Computed binding notes: a helical minibinder against an archaeal macro domain

Target, a macro domain-containing protein from Euryarchaeota: MSEIVNTDLLGVQRGVIVHQVNCRGAMGRGLALSIRKKWPVVYSEYRKLFSSGELILGEIQMVQVGPELYVCNLAGQDRWGTDSPKTDLGAYSLAWPIVSLEAENLGLPVYAPWMFGCGLAGGDWSIVQPMIEALCPEVIWARRDSGHTWERHENYRGF
Starting binder, a 75-residue minibinder: RRLAEALESAYGDPGDARIARRVLEALEEARKHNGPEGRRLLRRLLRRIRRQPPRSEEEIQEAFREFRRELRRAA

A model of the two together, with the target as the first chain:
Amino acid sequence: MSEIVNTDLLGVQRGVIVHQVNCRGAMGRGLALSIRKKWPVVYSEYRKLFSSGELILGEIQMVQVGPELYVCNLAGQDRWGTDSPKTDLGAYSLAWPIVSLEAENLGLPVYAPWMFGCGLAGGDWSIVQPMIEALCPEVIWARRDSGHTWERHENYRGF
Amino acid sequence: RRLAEALESAYGDPGDARIARRVLEALEEARKHNGPEGRRLLRRLLRRIRRQPPRSEEEIQEAFREFRRELRRAA
């Protein structure tokens, strides 16, 4: 049974922080941009993987940002994309097992944002959540209390 | 198995469901190996599947049988 914590994902001090990246070499918006700003090395390593041609759908890259803290770039969306099968789920089935094995080897918890991959991509959280939890049982979902404030924030973009 | 059924229901691609089920089995086997070679072998298998997706049930089964053979040799 996976845990949900009310915390800022970027405030995690120990563990593996997983976030979804594209295969296009850009970390320009949302959580990815926030991660890039906090830990520039995450972006530079992601760019190296892109430039070498190794950034492909379903790949993961572990980047150490502290003594017991890693950021994992998970390539869950493929801009080449119109030829890919339902790439978020296919990519997840290839990527999330490796996240689980790497975190287990390191002896570290895994943190990922609540509603992982389900925003504008239109993923069905009722499928994505149990899928990821089966592939990576130790995942801890980081959720801010922003969900309970949606009624007050109707003028903001949902996301 | 339950995950595979959910994938077929939600997305309609039975190939993805078959691969997902096999990946869950392979992950369990790699965990029993409990070492970096199991991790390397699983990563290699999954990369191969990404680059050249199997076209038939037989190709899917053969890819995962080869992984299990390599894992046993590494143990």
């Amino acid at each position: 049974m996976s845990e949900i914590v009310n915390t800022d994902l970027l405030g995690v001090q120990r563990g593996v922080i997983v976030h979804q990246v594209n295969c296009r070499g850009a970390m320009g918006r949302g959580l990815a941009l926030s991660i890039r700003k906090k830990w520039p090395v995450v972006y530079s390593e992601y760019r190296k993987l892109f430039s070498s041609g190794e950034l492909i759908l379903g790949e993961i890259q572990m980047v150490q940002v502290g003594p017991e803290l890693y950021v994992c770039n998970l390539a869950g969306q493929d801009r080449w994309g119109t030829d890919s099968p339902k790439t978020d789920l296919g990519a997840y089935s290839l990527a999330w097992p490796i996240v689980s094995l790497e975190a287990e080897n390191l002896g570290l918890p895994v943190y990922a944002p609540w509603m992982f991959g389900c925003g504008l991509a239109g993923g069905d959280w009722s499928i994505v959540q149990p899928m990821i939890e089966a592939l990576c049982p130790e995942v801890i979902w980081a959720r801010r209390d922003s969900g309970h404030t949606w009624e007050r924030h109707e003028n903001y973009r949902g996301f | 198995r339950r995950l595979a059924e959910a994938l077929e229901s939600a997305y309609g691609d039975p190939g993805d469901a078959r691969i997902a089920r096999r990946v869950l089995e392979a992950l369990e086997e790699a965990r029993k190996h409990n070492g970096p070679e199991g991790r390397r072998l699983l990563r290699r298998l999954l990369r191969r599947i990404r680059r050249q997706p199997p076209r038939s049930e037989e190709e899917i089964q053969e890819a995962f049988r080869e992984f299990r053979r390599e894992l046993r040799r590494a143990a």

Both the structures and the binding outcomes in these notes were computed; nothing here was measured at the bench. Macro domains are best known for binding ADP-ribose and related molecules.

The modelled site on the target was largely helical. Its nonpolar part was built from Leu89, Leu94, Pro97, Ile98, Leu101, Ile127, Pro130, Met131, Ala134 and Leu135. Around these lay acidic residues, Glu59, Glu102, Glu104 and Glu138, and polar ones such as Ser100 and Asn105. The starting binder met this surface with three helices. Leu3, Leu7, Ala10 and Tyr11 came from helix 1, Leu24, Leu27 and Arg31 from helix 2, and Arg39, Leu42, Arg43, Leu46, Ile49 and Arg50 from helix 3. Its leucines covered the nonpolar patch, while Arg31, Arg43 and Arg50 formed salt bridges with the target's glutamates. Each variant below was compared with the parent sequence, meaning the best design up to that point.

1. The first variant carried three substitutions: leucine 24 to phenylalanine, arginine 31 to glutamate and leucine 42 to methionine. Together they were predicted to hurt binding to the target badly. In the parent sequence, Leu24 packed against the target's Ala134 and Leu135, Leu42 lay on Leu101, and Arg31 hydrogen-bonded to Ser100 and bridged Glu104 and Glu138. None of the three new side chains could be placed reliably. Glutamate 31 would probably have been repelled by the target's two glutamates, although the trio was not separated here. The parent sequence stayed as it was.

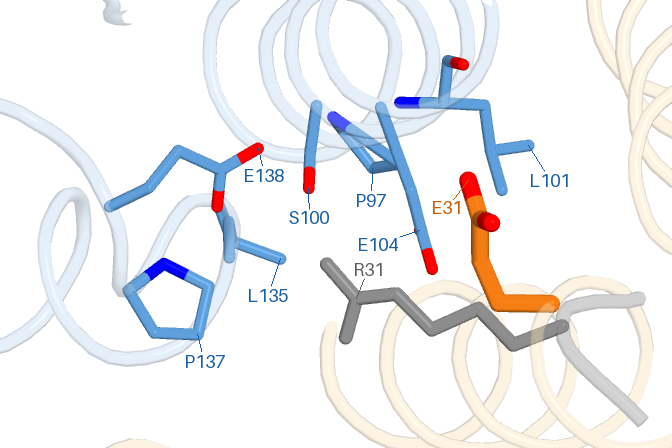
Close-up of arginine 31 to glutamate, with the old side chain in gray, the new one in orange and target residues including Ser100, Glu104 and Glu138 in blue. In every panel, a dashed line is a polar contact in that particular model; the text goes by what most predictions agree on, which may be fewer bonds.

2. Alanine 20 to leucine, leucine 46 to valine and arginine 51 to glutamine were combined next. The model expected them to render the binder less potent than the parent sequence. Leu20 gained packing on the target's Ser93, Met131 and Leu135, where Ala20 had made only slight contact with Ser93. Val46 kept Leu94 but lost Ile98, perhaps because valine is shorter than leucine. Residue 51 stayed at the margin near Ile56 in either form. The added contacts of Leu20 evidently did not rescue the set, and no single substitution could be blamed. None was kept.

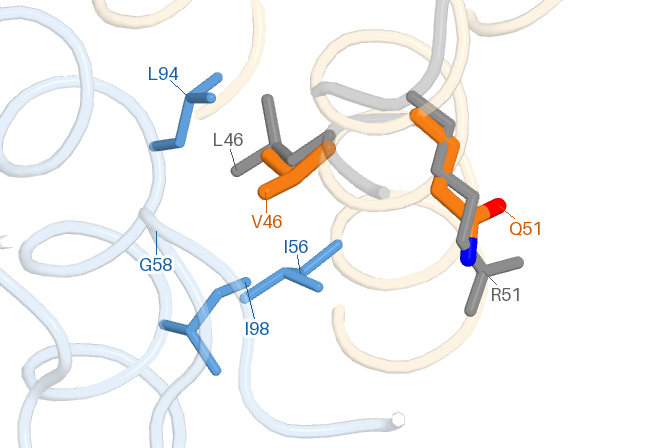
Close-up of leucine 46 to valine and arginine 51 to glutamine, with the target's Ile56, Gly58, Leu94 and Ile98.

3. This variant paired leucine 24 to histidine with arginine 31 to lysine. With both in place, the complex was predicted to be less stable than that of the parent sequence. Leu24 had been packed against the target's Ala134 and Leu135, and a more polar histidine probably suited that nonpolar pair less well. Lysine 31 preserved the positive charge facing Glu104 and Glu138, but neither new side chain had a dependable modelled position, so their shares in the loss remained unknown. The parent sequence was retained.

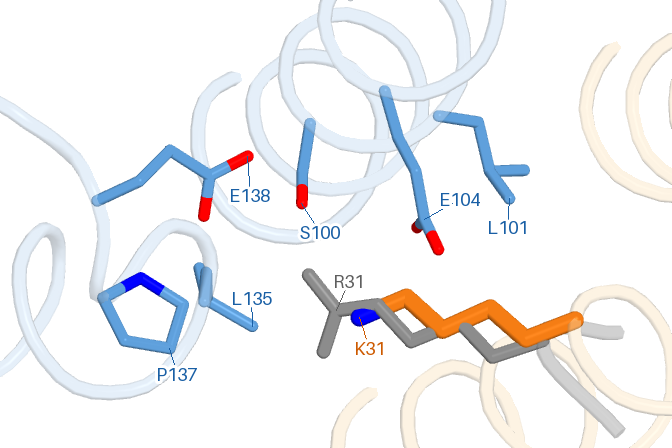
Close-up of arginine 31 to lysine, with the target's Ser100, Leu101, Glu104, Leu135, Pro137 and Glu138.

4. Leucine 7 to isoleucine was the only substitution in this variant. It was predicted to leave binding to the target about the same. The residue sat on helix 1 and packed against the target's Met131 both before and after. Leucine and isoleucine are nonpolar isomers of equal size, which probably explains the small effect. Leu7 remained in the parent sequence.

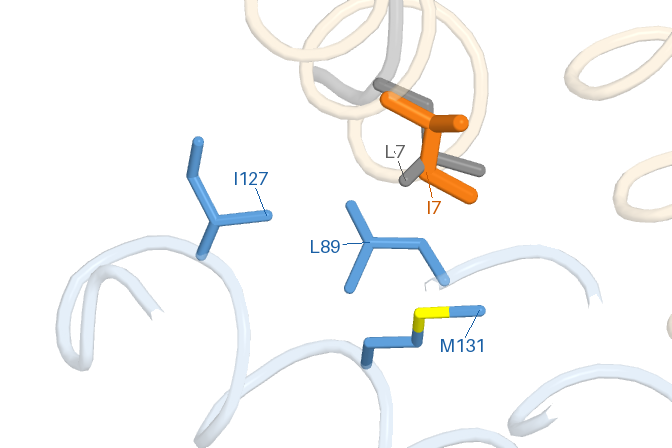
Close-up of leucine 7 to isoleucine, with the target's Leu89, Ile127 and Met131.

5. Isoleucine 49 to alanine was also examined alone. It was expected to make the binder less potent than the parent sequence. On helix 3, Ile49 had packed against the target's Leu94; the position of Ala49 was too uncertain for its contacts to be read. Alanine has much less nonpolar surface to offer a leucine, a likely reason for the loss. Ile49 was kept.

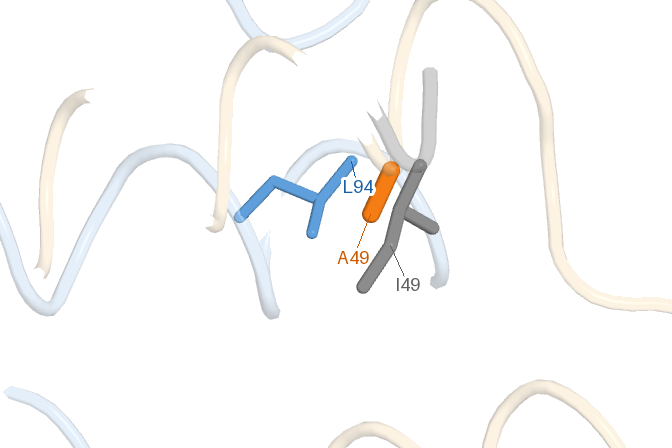
Close-up of isoleucine 49 to alanine, with the target's Leu94.

6. Here tyrosine 11 to leucine was joined to arginine 18 to alanine. With both, the complex was predicted to be more stable than before. Leu11 still packed against the target's Leu89, as Tyr11 had. Residue 18, on helix 2, had no steady contact with the target in either form. Elsewhere, Arg31 lost its salt bridge with Glu138. The listed contacts therefore did not explain the gain, and the two substitutions were not separated. Leu11 and Ala18 were both carried forward in the new parent sequence.

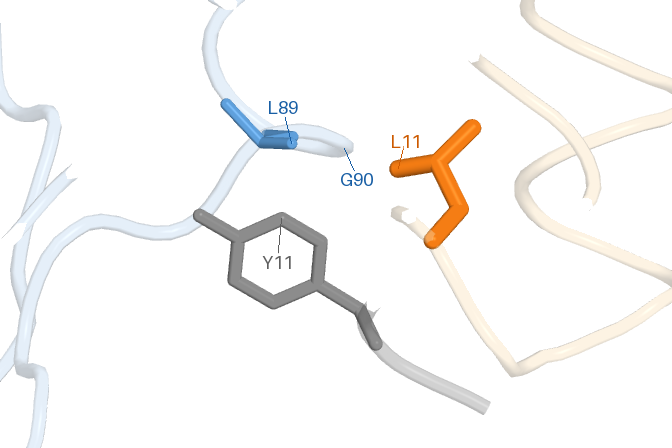
Close-up of tyrosine 11 to leucine, with the target's Leu89 and Gly90.

7. Valine 23 to histidine and arginine 51 to lysine were placed on this new parent sequence. The pair was predicted to hurt binding to the target badly. Val23 had lightly touched the target's Ser93, Pro97 and Leu135, and Arg51 had lightly touched Ile56. Neither replacement was placed with confidence. A more polar ring at position 23 may have fitted poorly beside Pro97 and Leu135, but the variant could not assign the loss to either residue. Both substitutions were dropped.

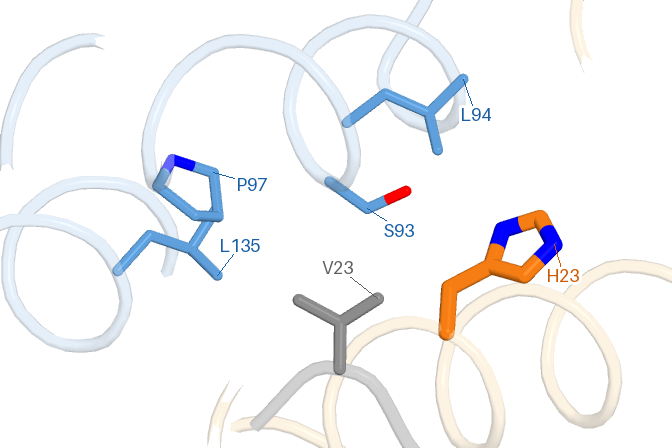
Close-up of valine 23 to histidine, with the target's Ser93, Leu94, Pro97 and Leu135.

8. Arginine 31 to lysine returned, this time alone. The model rated the binder less potent than the parent sequence. In that parent, Arg31 hydrogen-bonded to the target's Ser100 and to the backbone of Leu135, and packed on Pro137. Lys31 kept the Ser100 bond, packed on Leu101 and bridged Glu138, but lost the contacts with Leu135 and Pro137. Arginine can form more hydrogen bonds than lysine, which may account for the difference. Leu3 also picked up packing on Ala134, without offsetting the predicted loss. Arg31 stayed.

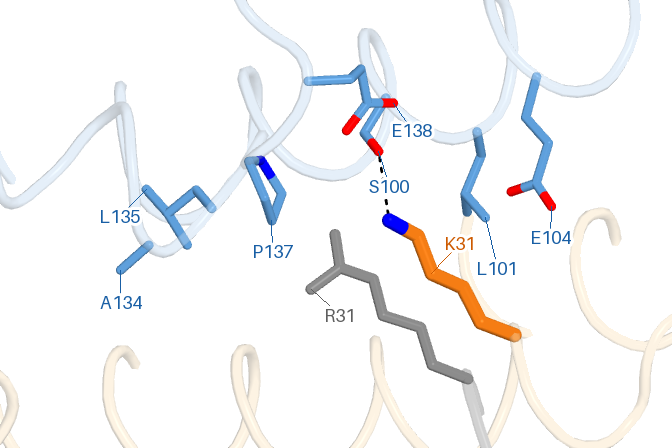
Close-up of arginine 31 to lysine, with the target's Ser100, Leu101, Glu104, Ala134, Leu135, Pro137 and Glu138.

9. This variant combined leucine 7 to aspartate with arginine 39 to tryptophan. Carrying both, the complex was predicted to be far less stable. Asp7 lost the packing on the target's Met131, and a charged side chain is a poor match for that nonpolar neighbor. Trp39 held on to Leu101 but not to Glu104, which Arg39 had also touched. Leu3 lost Pro130 as well. The pairing left each share uncertain, and the parent sequence was unchanged.

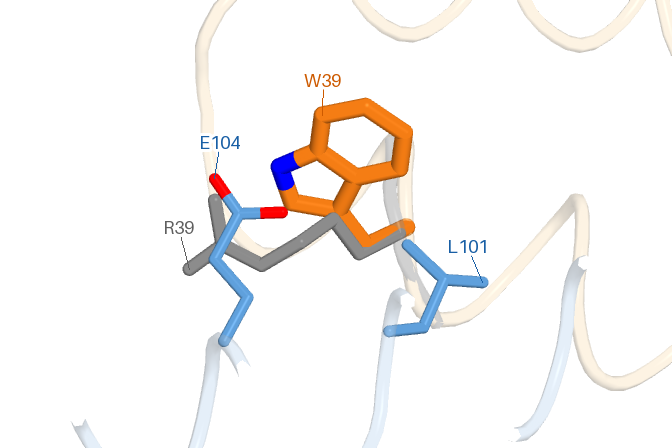
Close-up of arginine 39 to tryptophan, with the target's Leu101 and Glu104.

10. Leucine 24 to alanine was paired with arginine 51 to tyrosine. They were predicted to hurt binding to the target badly. Tyr51 gained packing on the target's Ile56 and a hydrogen bond to the backbone of Leu57. Ala24, however, lost Ala134 and Leu135, probably because its side chain was too short to reach them. The whole pose shifted: Ala10 lost Ile127 and Leu11 lost Leu89, while Asn34 gained Leu101 and Arg39 bridged Glu102. Those new contacts did not make up the predicted deficit. Neither substitution was kept.

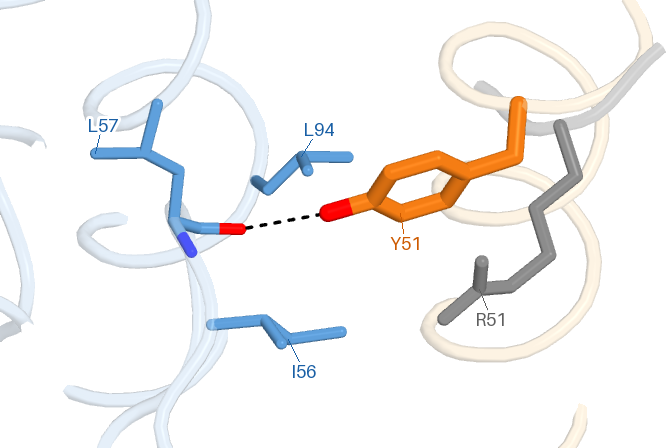
Close-up of arginine 51 to tyrosine, with the target's Ile56, Leu57 and Leu94.

11. Leucine 24 to phenylalanine and arginine 31 to glutamate appeared together again, now without the methionine at position 42. The binder was predicted to be far less potent than the parent sequence. Neither new side chain was placed reliably, so the fate of the contacts with the target's Ala134, Leu135 and Ser100 could not be read. A negative charge near Glu138 again offered a plausible reason. The result showed that methionine 42 was not needed for a large predicted loss. The parent sequence was retained.

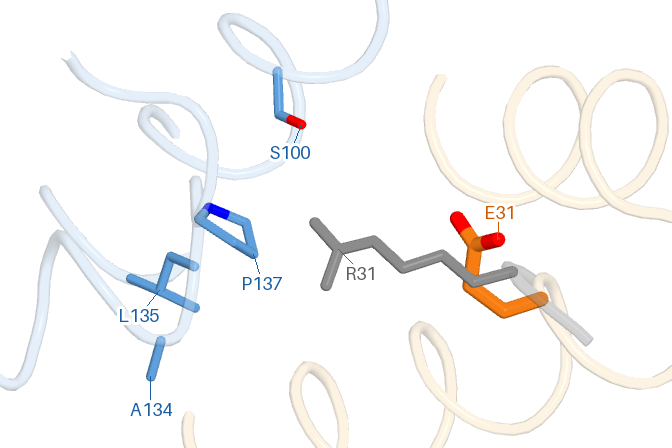
Close-up of arginine 31 to glutamate, with the target's Ser100, Ala134, Leu135 and Pro137.

12. Three substitutions were combined: arginine 31 to lysine, leucine 42 to phenylalanine and glutamine 61 to glutamate. With them, the complex was predicted to be more stable. Lys31 kept its hydrogen bond to the target's Ser100 and packed along Leu101 and Glu104. Phe42 reached Pro97 as well as Leu101, as its larger aromatic side chain might allow. Residue 61, on helix 4, had no steady contact in either form. Helix 1 also resettled, with Leu7 moving from Met131 to Leu135 and Ala10 from Ile127 to Met131. Lysine 31 alone had earlier been predicted to weaken binding, so the gain belonged to the combination. All three entered the parent sequence.

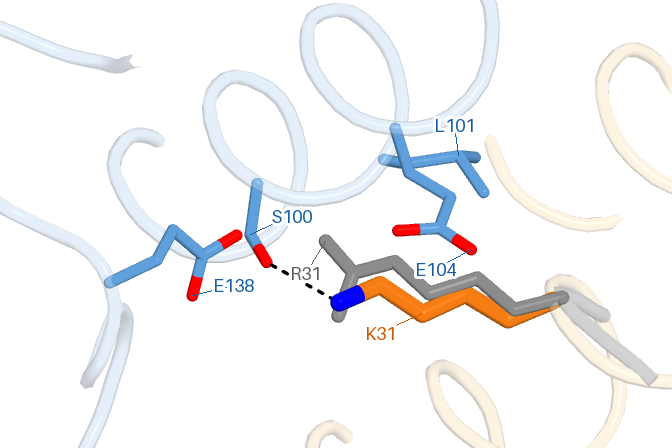
Close-up of arginine 31 to lysine, with the target's Ser100, Leu101, Glu104 and Glu138.

13. Alanine 30 to valine was made alone. It was predicted to hurt binding to the target. Residue 30, on helix 2, packed against the target's Leu101 in both forms, so the direct contact survived. Leu7, however, lost its packing on Leu135. The extra bulk of valine may have disturbed the fit slightly, though the contacts gave only weak support for that. Ala30 was kept.

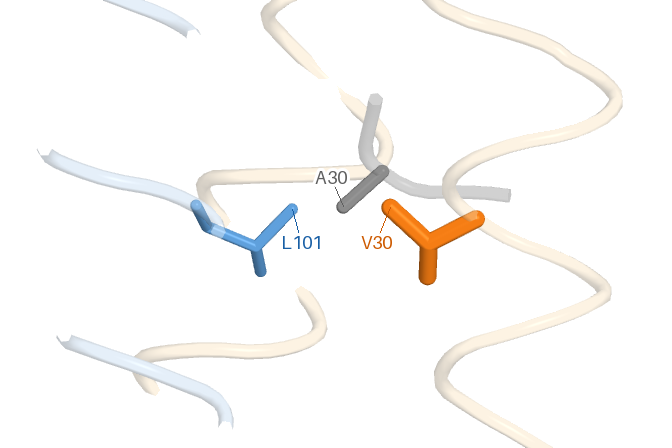
Close-up of alanine 30 to valine, with the target's Leu101.

14. Alanine 6 to isoleucine was joined to leucine 46 to valine. Together they were expected to make the binder more potent than the parent sequence. Ile6 packed on the target's Met131 in addition to Pro130, consistent with its larger nonpolar side chain. Val46 held both Leu94 and Ile98. Phe42 gained Ile98 and Leu11 gained Ser93, while Leu3 lost Ala134 and Leu7 lost Leu135. Valine 46 had earlier been part of a weaker predicted set, so its own effect remained open. Both substitutions were carried forward.

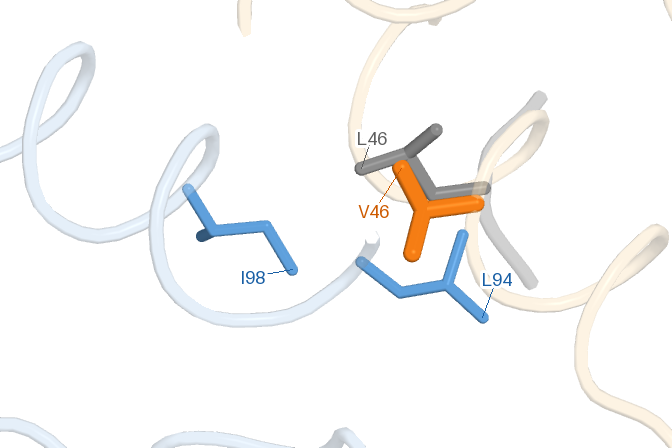
Close-up of leucine 46 to valine, with the target's Leu94 and Ile98.

15. Arginine 39 to phenylalanine and valine 46 to tryptophan came next. With both, the complex was predicted to be far less stable. Phe39 still packed on the target's Leu101 and Asn105 but lost the hydrogen bond to Asn105, which its nonpolar side chain cannot make. Trp46 kept Leu94 and Ile98, and added Glu59 and a hydrogen bond to the backbone of Leu94. Ile6 gained Ala134, whereas Ile49 lost Leu94. More contact at position 46 thus came with a worse prediction, and the parent sequence stood.

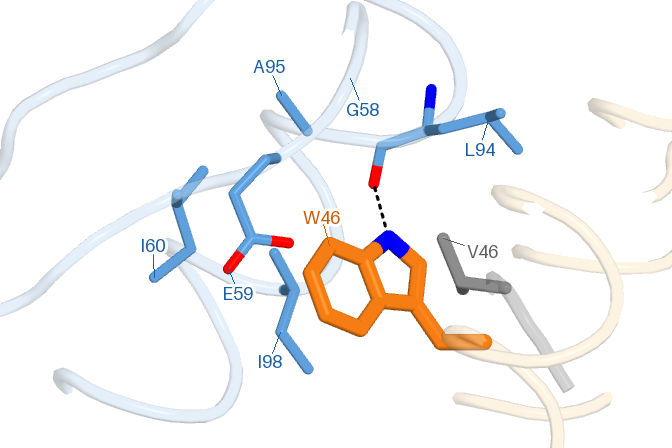
Close-up of valine 46 to tryptophan, with the target's Gly58, Glu59, Ile60, Leu94, Ala95 and Ile98.

16. Glutamate 62 to alanine was the sole substitution here. It was predicted to improve binding to the target. Residue 62 lay on helix 4 and had no steady contact with the target before or after. Two contacts elsewhere disappeared: the salt bridge from Arg43 to Glu59 and the hydrogen bond from Arg50 to the backbone of Leu57. The contacts therefore offered no explanation for the gain. Alanine 62 was carried forward.

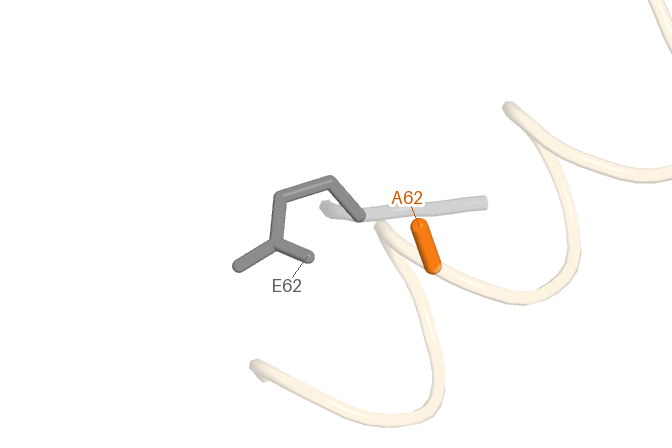
Close-up of glutamate 62 to alanine, with no target residue near enough to be drawn.

This last variant was the overall best, predicted to bind far better than the starting binder. It differed from the start by isoleucine 6, leucine 11, alanine 18, lysine 31, phenylalanine 42, valine 46, glutamate 61 and alanine 62.

Final binder: RRLAEILESALGDPGDAAIARRVLEALEEAKKHNGPEGRRLFRRLVRRIRRQPPRSEEEIEAAFREFRRELRRAA

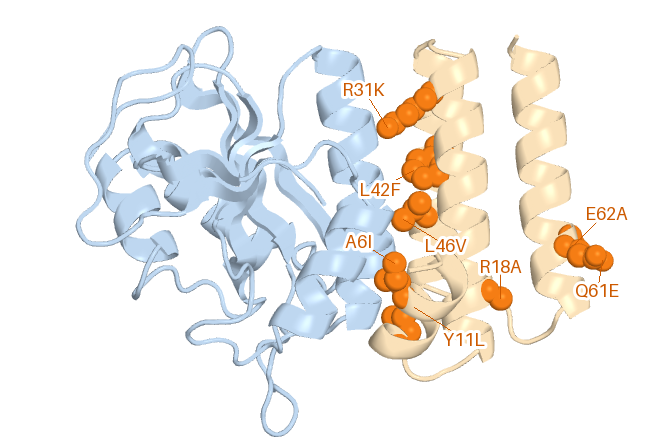
The whole final complex, with the target in pale blue, the binder in pale orange and the side chains that differ from the start as orange spheres.

What this target wants, as far as the predictions show, is a nonpolar face edged with positive charge. On helix 1, they favor nonpolar side chains at positions 6, 7 and 11, facing Pro130, Met131 and Leu89; leucine and isoleucine were interchangeable at 7, while aspartate there belonged to a much weaker pair. On helix 2, leucine 24 looks worth keeping, since phenylalanine, histidine and alanine all appeared in weaker variants, though never alone. Alanine 30 is favored over valine. Position 31 favors a positive charge near Ser100, Glu104 and Glu138: arginine beat lysine in the one direct comparison, yet lysine served in the final combination, and glutamate appeared only in much weaker sets.

On helix 3, phenylalanine 42 fits Pro97 and Leu101 in the final model, and valine 46 covers Leu94 and Ile98, whereas tryptophan 46 came with a large predicted loss in a pair. Isoleucine 49 is favored over alanine. Arginine 39 is the safer choice beside Leu101 and Asn105, because both aromatic replacements fell in much weaker pairs. Arg43 and Arg50, which bridge Glu102 and Glu59, were never varied, so their importance is inferred from contacts alone. The predictions advise against negative charge facing the target's glutamates, and against counting added contacts as proof of a gain. Alanine 62 is a reminder that a residue away from the interface can still shift the prediction for reasons the contacts do not reveal.